# Substitutions in a minibinder against a pentapeptide repeat protein

The target was a pentapeptide repeat-containing protein from Chloroflexota.

Target sequence: MGDAEGGILPSLQKIDLTKSAKYSIDDWHKSHPSERLNLSGKDLSGLDLSGWDFTRAIFDGSDLSQCKLVGTIFSEASLKRTNLTGAVMTQAILHRANCSDATIVDVKLDGANMYRCILKGADISGTTFKAAHVLKVMWPEISNSGDLRGRGVISPIIDL

Starting binder: DARDRLNVEPDDTPDELAYHLRFLFRNAALLGRDDAKEIVRREYEKLKAEGRVDFGFEEIEAETYSEEERREFRAQL

Here is the predicted structure of the unmutated complex.
């Protein structure tokens, strides 16, 4: 189960990520500082989770497609095999997030903080990174590095 | 607040710290968050006292979005 509210996880899958649910997640972090919020395998598609704090949360195998994730915090979160197709992640915080094998197709990551983000095996087709912080990103195996520059990946430090 | 964590790493070189802090400061400015700007300034002063930076804070402040870029980014929010 993994639901901090007594195992009602299936009843909370796609609904109730309202402002009051956001407050409950913040309280859960305070009460369980060493535990990770487990949201793996969930259908969360189409939700507006902008500004939510999912630090260290586990979304493995979840569907976050078409979500509005503006400024959403995924620091140290696990997003392995997560479907993010079409999400708006402008200015999201992905510091040390593990996005291995994620589907990051047609995503807007402009202005995102991706410092040390892991993208090994991810599909980043159609995704933009204009003004994103991409220092020490572990990129997927891309045979065409010019494609990254066309998506806005420009950093003098990366070339040094 | 998790948003205000700067995530400076022990192995960041001065050039990497410059990149990192410029990014954080520029975004704080875009969002109109003077409190976040001050958090970046305090981290810079800490790093300077630790001998980890070889640049002045003016290099962090100098890189801002143009007014056109600010409008473009804000339209996405």
């Amino acid at each position: 189960m993994g639901d901090a509210e007594g195992g009602i996880l299936p009843s909370l899958q796609k609904i109730d990520l309202t402002k009051s649910a956001k407050y409950s997640i913040d309280d859960w972090h305070k009460s369980h500082p060493s535990e990770r919020l487990n949201l793996s395998g969930k259908d969360l598609s189409g939700l507006d989770l902008s500004g939510w704090d999912f630090t260290r949360a586990i979304f493995d195998g979840s569907d976050l497609s078409q979500c509005k994730l503006v400024g959403t915090i995924f620091s140290e979160a696990s997003l392995k095999r997560t479907n993010l197709t079409g999400a708006v992640m402008t200015q999201a915080i992905l510091h040390r997030a593990n996005c291995s094998d994620a589907t990051i197709v047609d995503v807007k990551l402009d202005g995102a903080n991706m410092y040390r983000c892991i993208l090994k095996g991810a599909d980043i087709s159609g995704t933009t990174f204009k003004a994103a912080h991409v220092l020490k990103v572990m990129w997927p195996e891309i045979s065409n590095s010019g494609d990254l520059r066309g998506r806005g990946v420009i950093s003098p430090i990366i070339d040094l | 607040d998790a948003r205000d964590r700067l995530n400076v790493e022990p192995d960041d070189t001065p050039d990497e710290l410059a990149y990192h802090l410029r990014f954080l400061f520029r975004n704080a400015a875009l969002l109109g968050r003077d409190d976040a700007k001050e958090i970046v300034r305090r981290e810079y002063e800490k790093l300077k006292a630790e001998g980890r930076v070889d640049f002045g804070f003016e290099e962090i402040e100098a890189e801002t979005y143009s007014e056109e870029e600010r409008r473009e980014f804000r339209a996405q929010l």

All structures and binding effects described here were computed rather than measured, and they could be mistaken.

## Y to A at position 19 and R to N at position 26

Both substitutions lay in the binder's first helix, where Y19 rested against target H133, S155 and I157, and R26 grazed target A131. Incorporating the pair was predicted to boost affinity, and this variant became the baseline.

A19 only brushed target H133 and N26 had no lasting partner, but binder E16 and H20 gained packing against target K136 and H133, respectively. Smaller side chains may have let the helix settle differently, although neither substitution was tested alone.

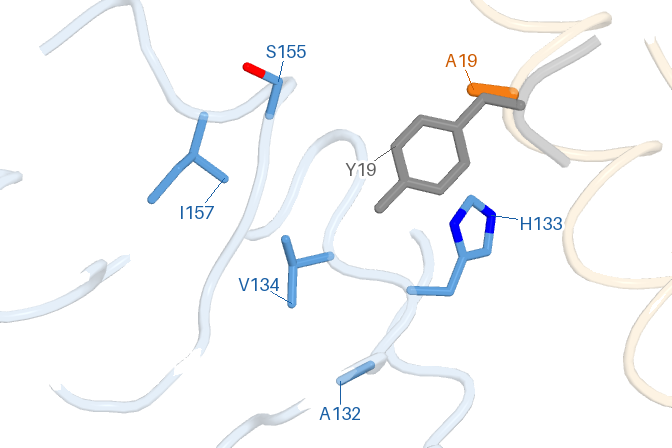
Y to A at position 19, with the old side chain in gray, the new one in orange, and target residues including H133, S155 and I157 in blue. The close-ups each come from a single predicted structure, whose polar contacts are dashed; the text follows the consensus of the predictions, so the two can differ.

## N to H at position 7 and E to D at position 72

N7, in the binder's N-terminal loop, touched target H95, while E72, in the third helix, sat near the like charge of target D110. The double variant was modelled as a stronger binder and became the baseline.

H7 lay against target I93 and H95 and hydrogen-bonded to N113, whereas D72 made no persistent contact. The ring's broader surface, relief of charge repulsion, or both could have accounted for the gain.

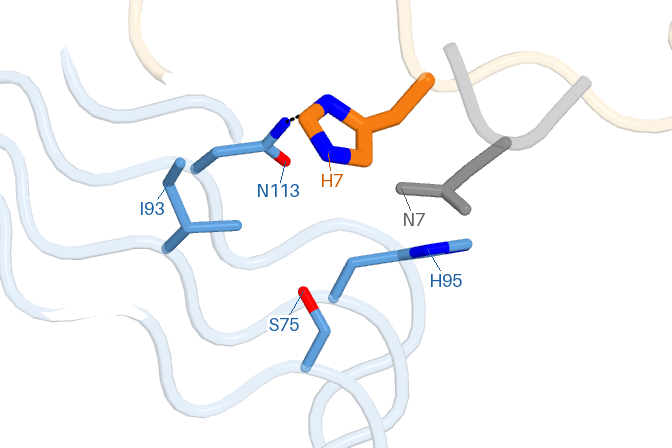
N to H at position 7, beside target I93, H95 and N113.

## R to S at position 3

Binder R3, in the same loop, lay against target G71 and Q91 and hydrogen-bonded to the latter. In terms of predicted binding, serine was a step backward, and the baseline was kept.

S3 had no stable contact, and binder H7 and E9 lost their hydrogen bonds to target N113 and H95. Serine was probably too short to secure this end of the loop.

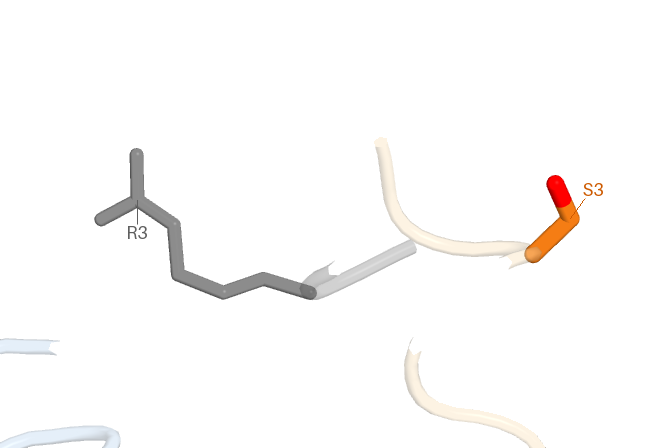
R to S at position 3, with the old binder laid onto the new pose and no target residue near enough to draw.

## E to D at position 9

Binder loop residue E9 formed salt bridges with target R96 and R116, hydrogen-bonded to H95, and packed against Y115 and R116. The computed effect of shortening it was strongly detrimental, so glutamate stayed.

D9 preserved both salt bridges but lost the hydrogen bond to target H95 and the contact with Y115. Charge alone was apparently insufficient: the extra methylene of glutamate seemed to let one side chain reach all these partners.

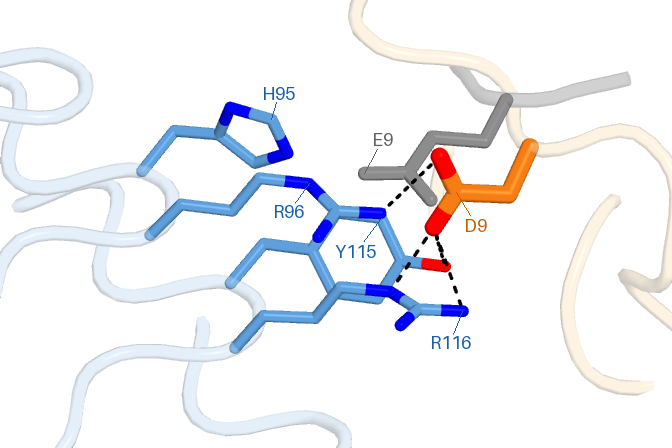
E to D at position 9, among target H95, R96, Y115 and R116.

## H to Q at position 20 and L to Y at position 77

In the binder's first helix, H20 contacted target Y115 and H133, with a hydrogen bond to H133. The binder's C-terminal L77 touched target T90. Predicted binding worsened sharply with these substitutions, and neither was retained.

The variant could not be placed reliably on the target, so no contacts were available to explain the loss or divide it between the two changes.

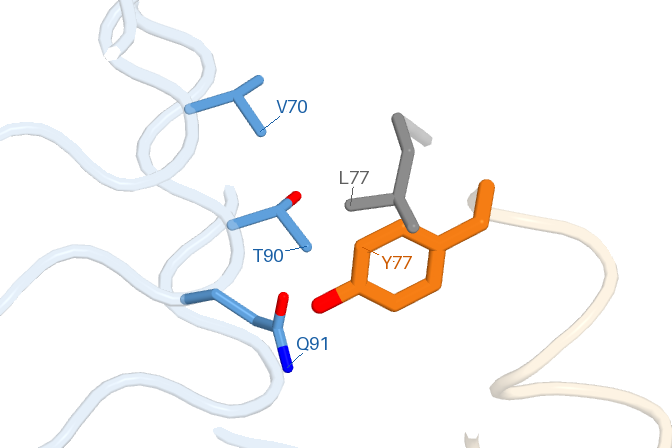
L to Y at position 77, with target V70, T90 and Q91.

## F to D at position 73

F73, in the binder's third helix, covered target T90, Q91, D110 and G111. Introducing aspartate was predicted to reduce affinity greatly, and the baseline stood.

In the altered pose, D73 formed a salt bridge with target K130, while binder A2 and R3 lost contact with target I73 and Q91. The new ion pair probably could not make up for removing a broad nonpolar ring, and target D110 may have repelled the carboxylate from the original site.

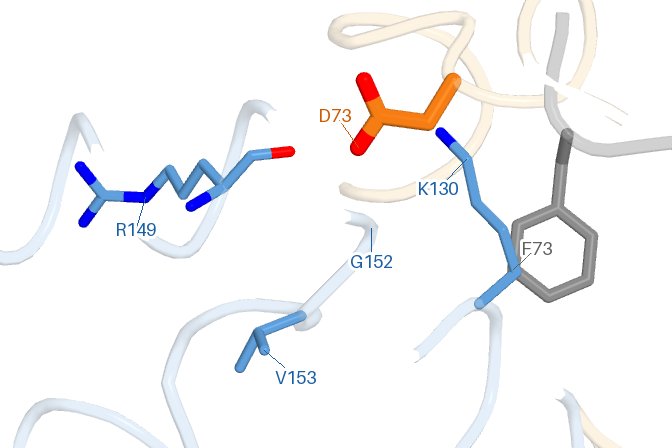
F to D at position 73, with the old binder laid onto the new pose, near target K130, R149, G152 and V153.

## E to T at position 9

This substitution replaced the binder glutamate that engaged target H95, R96, Y115 and R116. The variant was computed to be a far weaker binder and was set aside.

No dependable bound arrangement emerged. Being short and uncharged, threonine presumably supplied neither the reach of glutamate nor its attraction to the two arginines.

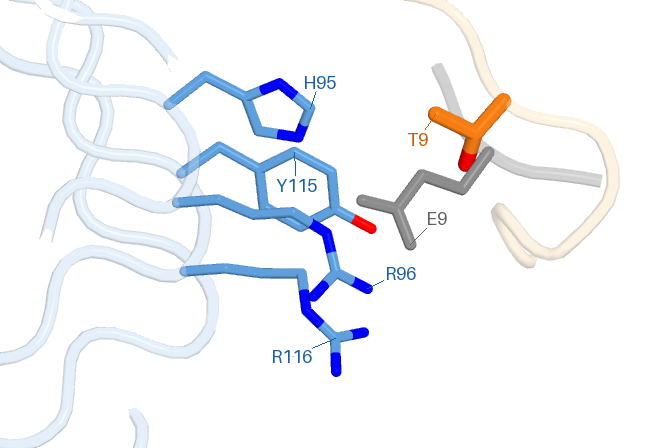
E to T at position 9, with the variant laid onto the earlier pose beside target H95, R96, Y115 and R116.

## K to E at position 37

K37, in the binder's second helix, had no regular contact with the target. For modelled binding, reversing its charge was an improvement, and the variant became the baseline.

E37 had no steady partner either. Elsewhere, binder E9 gained packing against target H95, the backbone of binder L77 hydrogen-bonded to target K68, and binder N27 moved its hydrogen bond from the backbone of target A131 to that of G111. Binder H7 lost its bond to target N113. An indirect electrostatic or conformational effect was possible, but the contacts did not establish a cause.

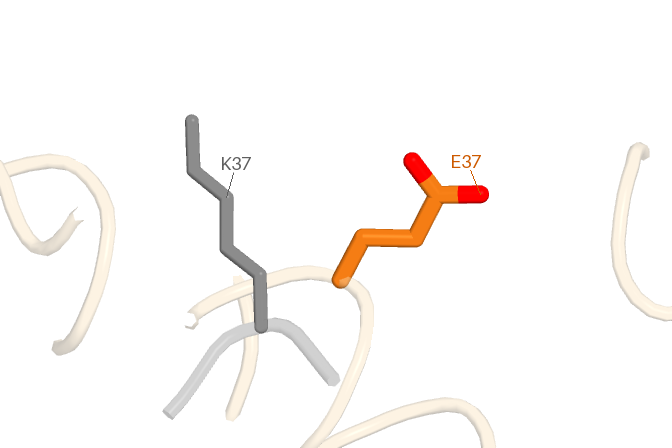
K to E at position 37, with no target residue close enough to draw.

## A to L at position 2 and E to W at position 9

In the binder's N-terminal loop, A2 touched target I73, and E9 held its network with target H95, R96, Y115 and R116. The predicted effect of the pair was detrimental, leaving the baseline unchanged.

L2 found no lasting contact, and W9 touched only target H95. Binder R5 took up contacts with target Q91 and G111 as binder R3 let go of the surface. Loss of the salt bridges was a plausible cause, although the leucine's share could not be separated.

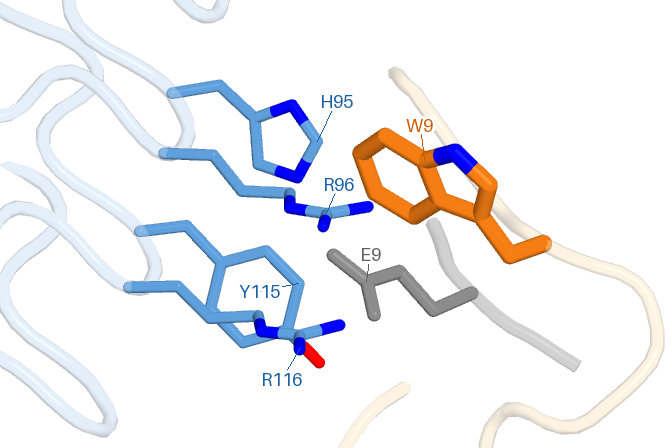
E to W at position 9, with target H95, R96, Y115 and R116.

## A to Y at position 19

This substitution restored the binder's original tyrosine where A19 only skimmed target H133. Predicted binding held about level, and alanine was kept.

Y19 packed against target H133 and L135 and hydrogen-bonded to the backbone of V134, without evident benefit. This hinted that the earlier gain owed something to R to N at position 26, though the baseline had since changed elsewhere.

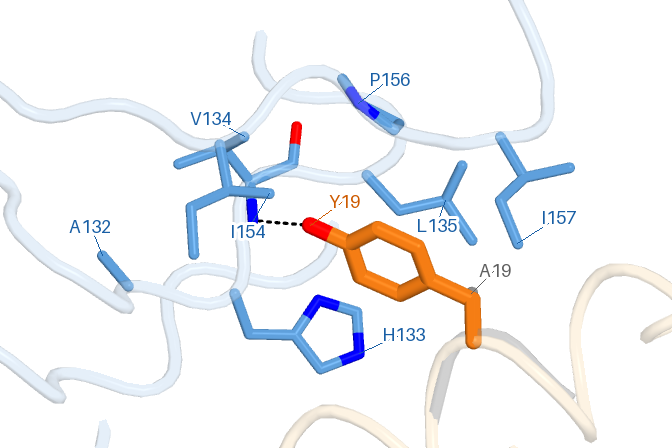
A to Y at position 19, near target H133, V134 and L135.

## L to F at position 77

Binder L77 leaned on target T90, and its backbone hydrogen-bonded to target K68. Incorporating phenylalanine was predicted to leave affinity essentially unaltered, so leucine remained.

F77 spread across target V70, T90 and Q91. Extra contact at a chain end, which is often mobile, may have been worth little.

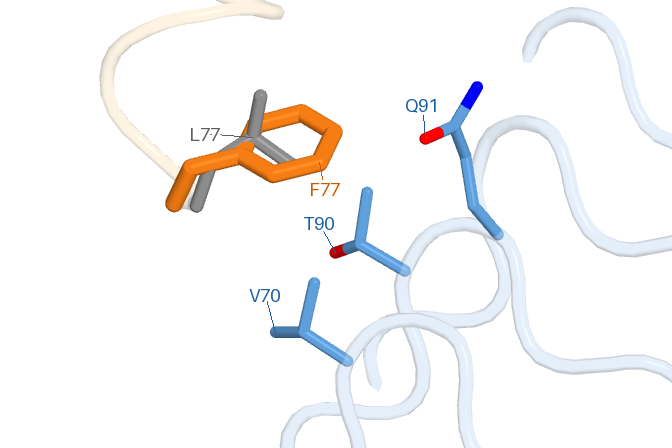
L to F at position 77, beside target V70, T90 and Q91.

## D to E at position 12 and A to E at position 19

Binder loop residue D12 touched and hydrogen-bonded to target Y115, while A19 scarcely reached target H133. The variant with both glutamates was modelled as a weaker binder and was not adopted.

E12 maintained the contacts with target Y115, and E19 met target L135 and P156. However, binder A2 and R3 lost contacts with target I73, G71 and Q91, suggesting a displaced loop. This variant alone could not show which substitution was responsible.

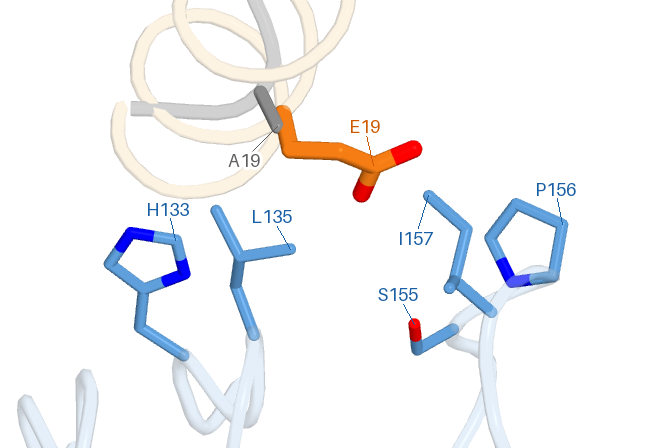
A to E at position 19, near target H133, L135 and P156.

## H to I at position 20 and L to I at position 31

In the binder's first helix, H20 spanned target Y115 and H133, and L31 lightly touched target Q91. In computed binding, the pair was a large step backward from the baseline, which was retained.

I20 still met target H133 but lacked the hydrogen bond and the contact with Y115, whereas I31 behaved much like leucine. Both variants that replaced H20 fared badly, suggesting a need for its flat, polar ring, although each carried a second substitution.

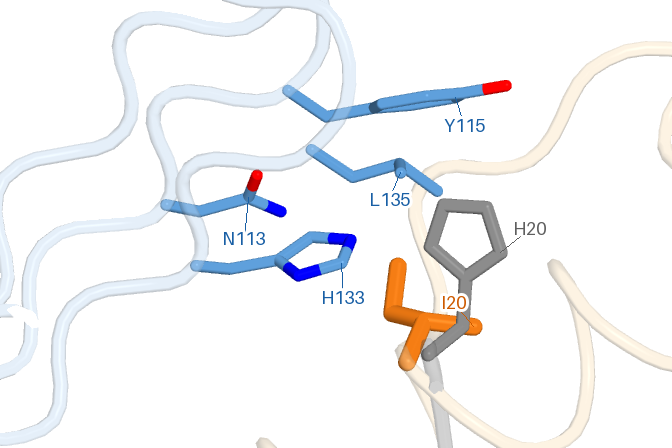
H to I at position 20, among target N113, Y115, H133 and L135.

## D to E at position 12

Here the only change was to lengthen binder D12, the hydrogen-bonding partner of target Y115. The modelled effect on binding was unfavorable, and aspartate stayed.

E12 kept its hold on target Y115, but binder A2 and R3 again lost contacts, while the backbone of binder L6 bonded to target N113. The longer side chain probably preserved its own interaction by shifting the loop. This substitution could therefore have sufficed to explain the setback when it was paired with E19.

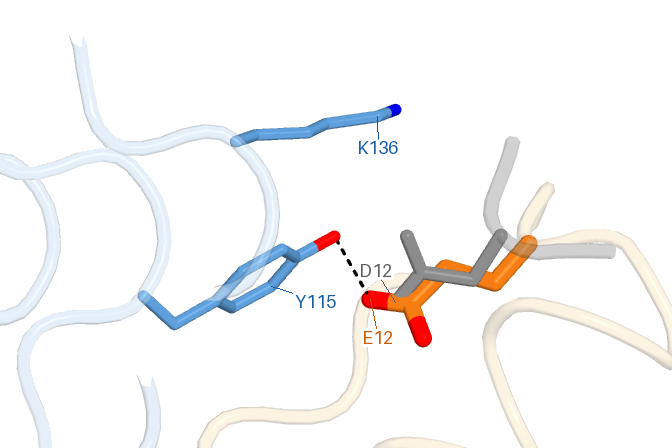
D to E at position 12, with target Y115 and K136.

## Q to W at position 76

Q76, in the binder's third helix, touched and hydrogen-bonded to target T90 and D110. Expected binding held steady with tryptophan, and the baseline did not change.

W76 lay against target V88 and K108, and its backbone hydrogen-bonded to T90. The new packing appeared roughly to offset the lost side-chain hydrogen bonds.

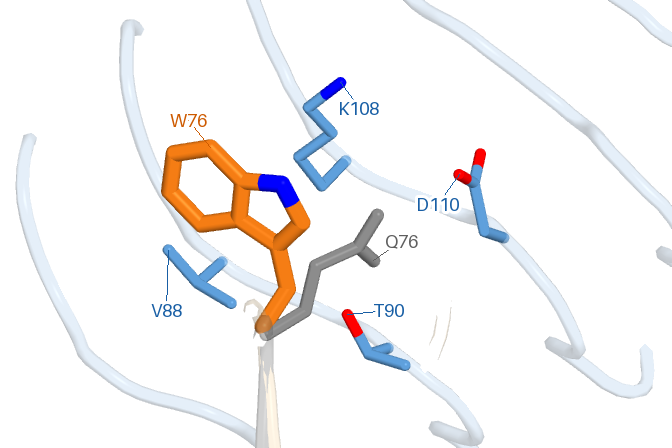
Q to W at position 76, near target V88, T90, K108 and D110.

## A to M at position 19 and F to T at position 23

In the binder's first helix, A19 made glancing contact with target H133, while F23 lay across target G111, A112, N113, A132 and H133. Making both substitutions was predicted to reduce affinity severely, and neither was carried forward.

M19 reached target L135 and P156. T23 touched and hydrogen-bonded to target H133 but left the rest of the ring's site uncovered. Because position 19 had tolerated a large tyrosine, loss of the phenyl ring was the likelier cause, though it was not isolated.

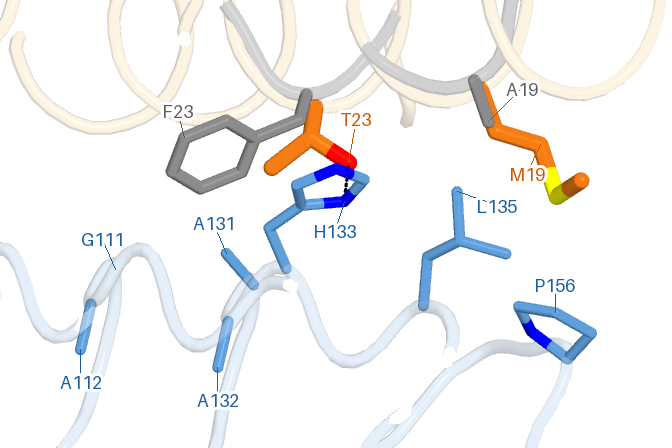
F to T at position 23 and A to M at position 19, with target G111, A112, A132, H133, L135 and P156.

## The resulting design

The best design overall combined N to H at position 7, Y to A at position 19, R to N at position 26, K to E at position 37, and E to D at position 72. It was predicted to bind far better than the starting binder, and its interface was modelled with confidence.

Final binder: DARDRLHVEPDDTPDELAAHLRFLFNNAALLGRDDAEEIVRREYEKLKAEGRVDFGFEEIEAETYSEEERRDFRAQL

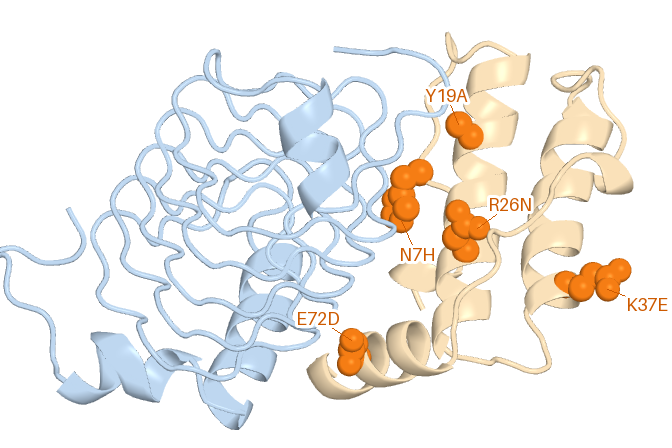
The whole final complex, with the target in pale blue, the binder in pale orange, and side chains that differ from the start as orange spheres.

## What the target asked of a binder

In the binder's N-terminal loop, the predictions favored acidic residues of particular lengths: glutamate at position 9, reaching target H95, R96, Y115 and R116, and aspartate at position 12, against target Y115. They also favored the long arginine at position 3, beside target G71 and Q91. Histidine at position 7, over target I93 and H95, belonged to a beneficial pair of substitutions.

On the binder's helices, the models favored rings. F23 and F73 covered neighboring patches around target G111, and H20 combined packing against target Y115 with a hydrogen bond to H133. The evidence was direct for F73 and came from paired substitutions for the others. Away from the interface, glutamate was preferred to lysine at position 37.

The predictions argued against shortening binder R3 or E9, removing the charge of E9, lengthening D12, or exchanging the interface rings for small polar or aliphatic side chains. Larger aromatic residues at positions 19, 76 and 77 were tolerated, but their new contacts brought no predicted gain in affinity.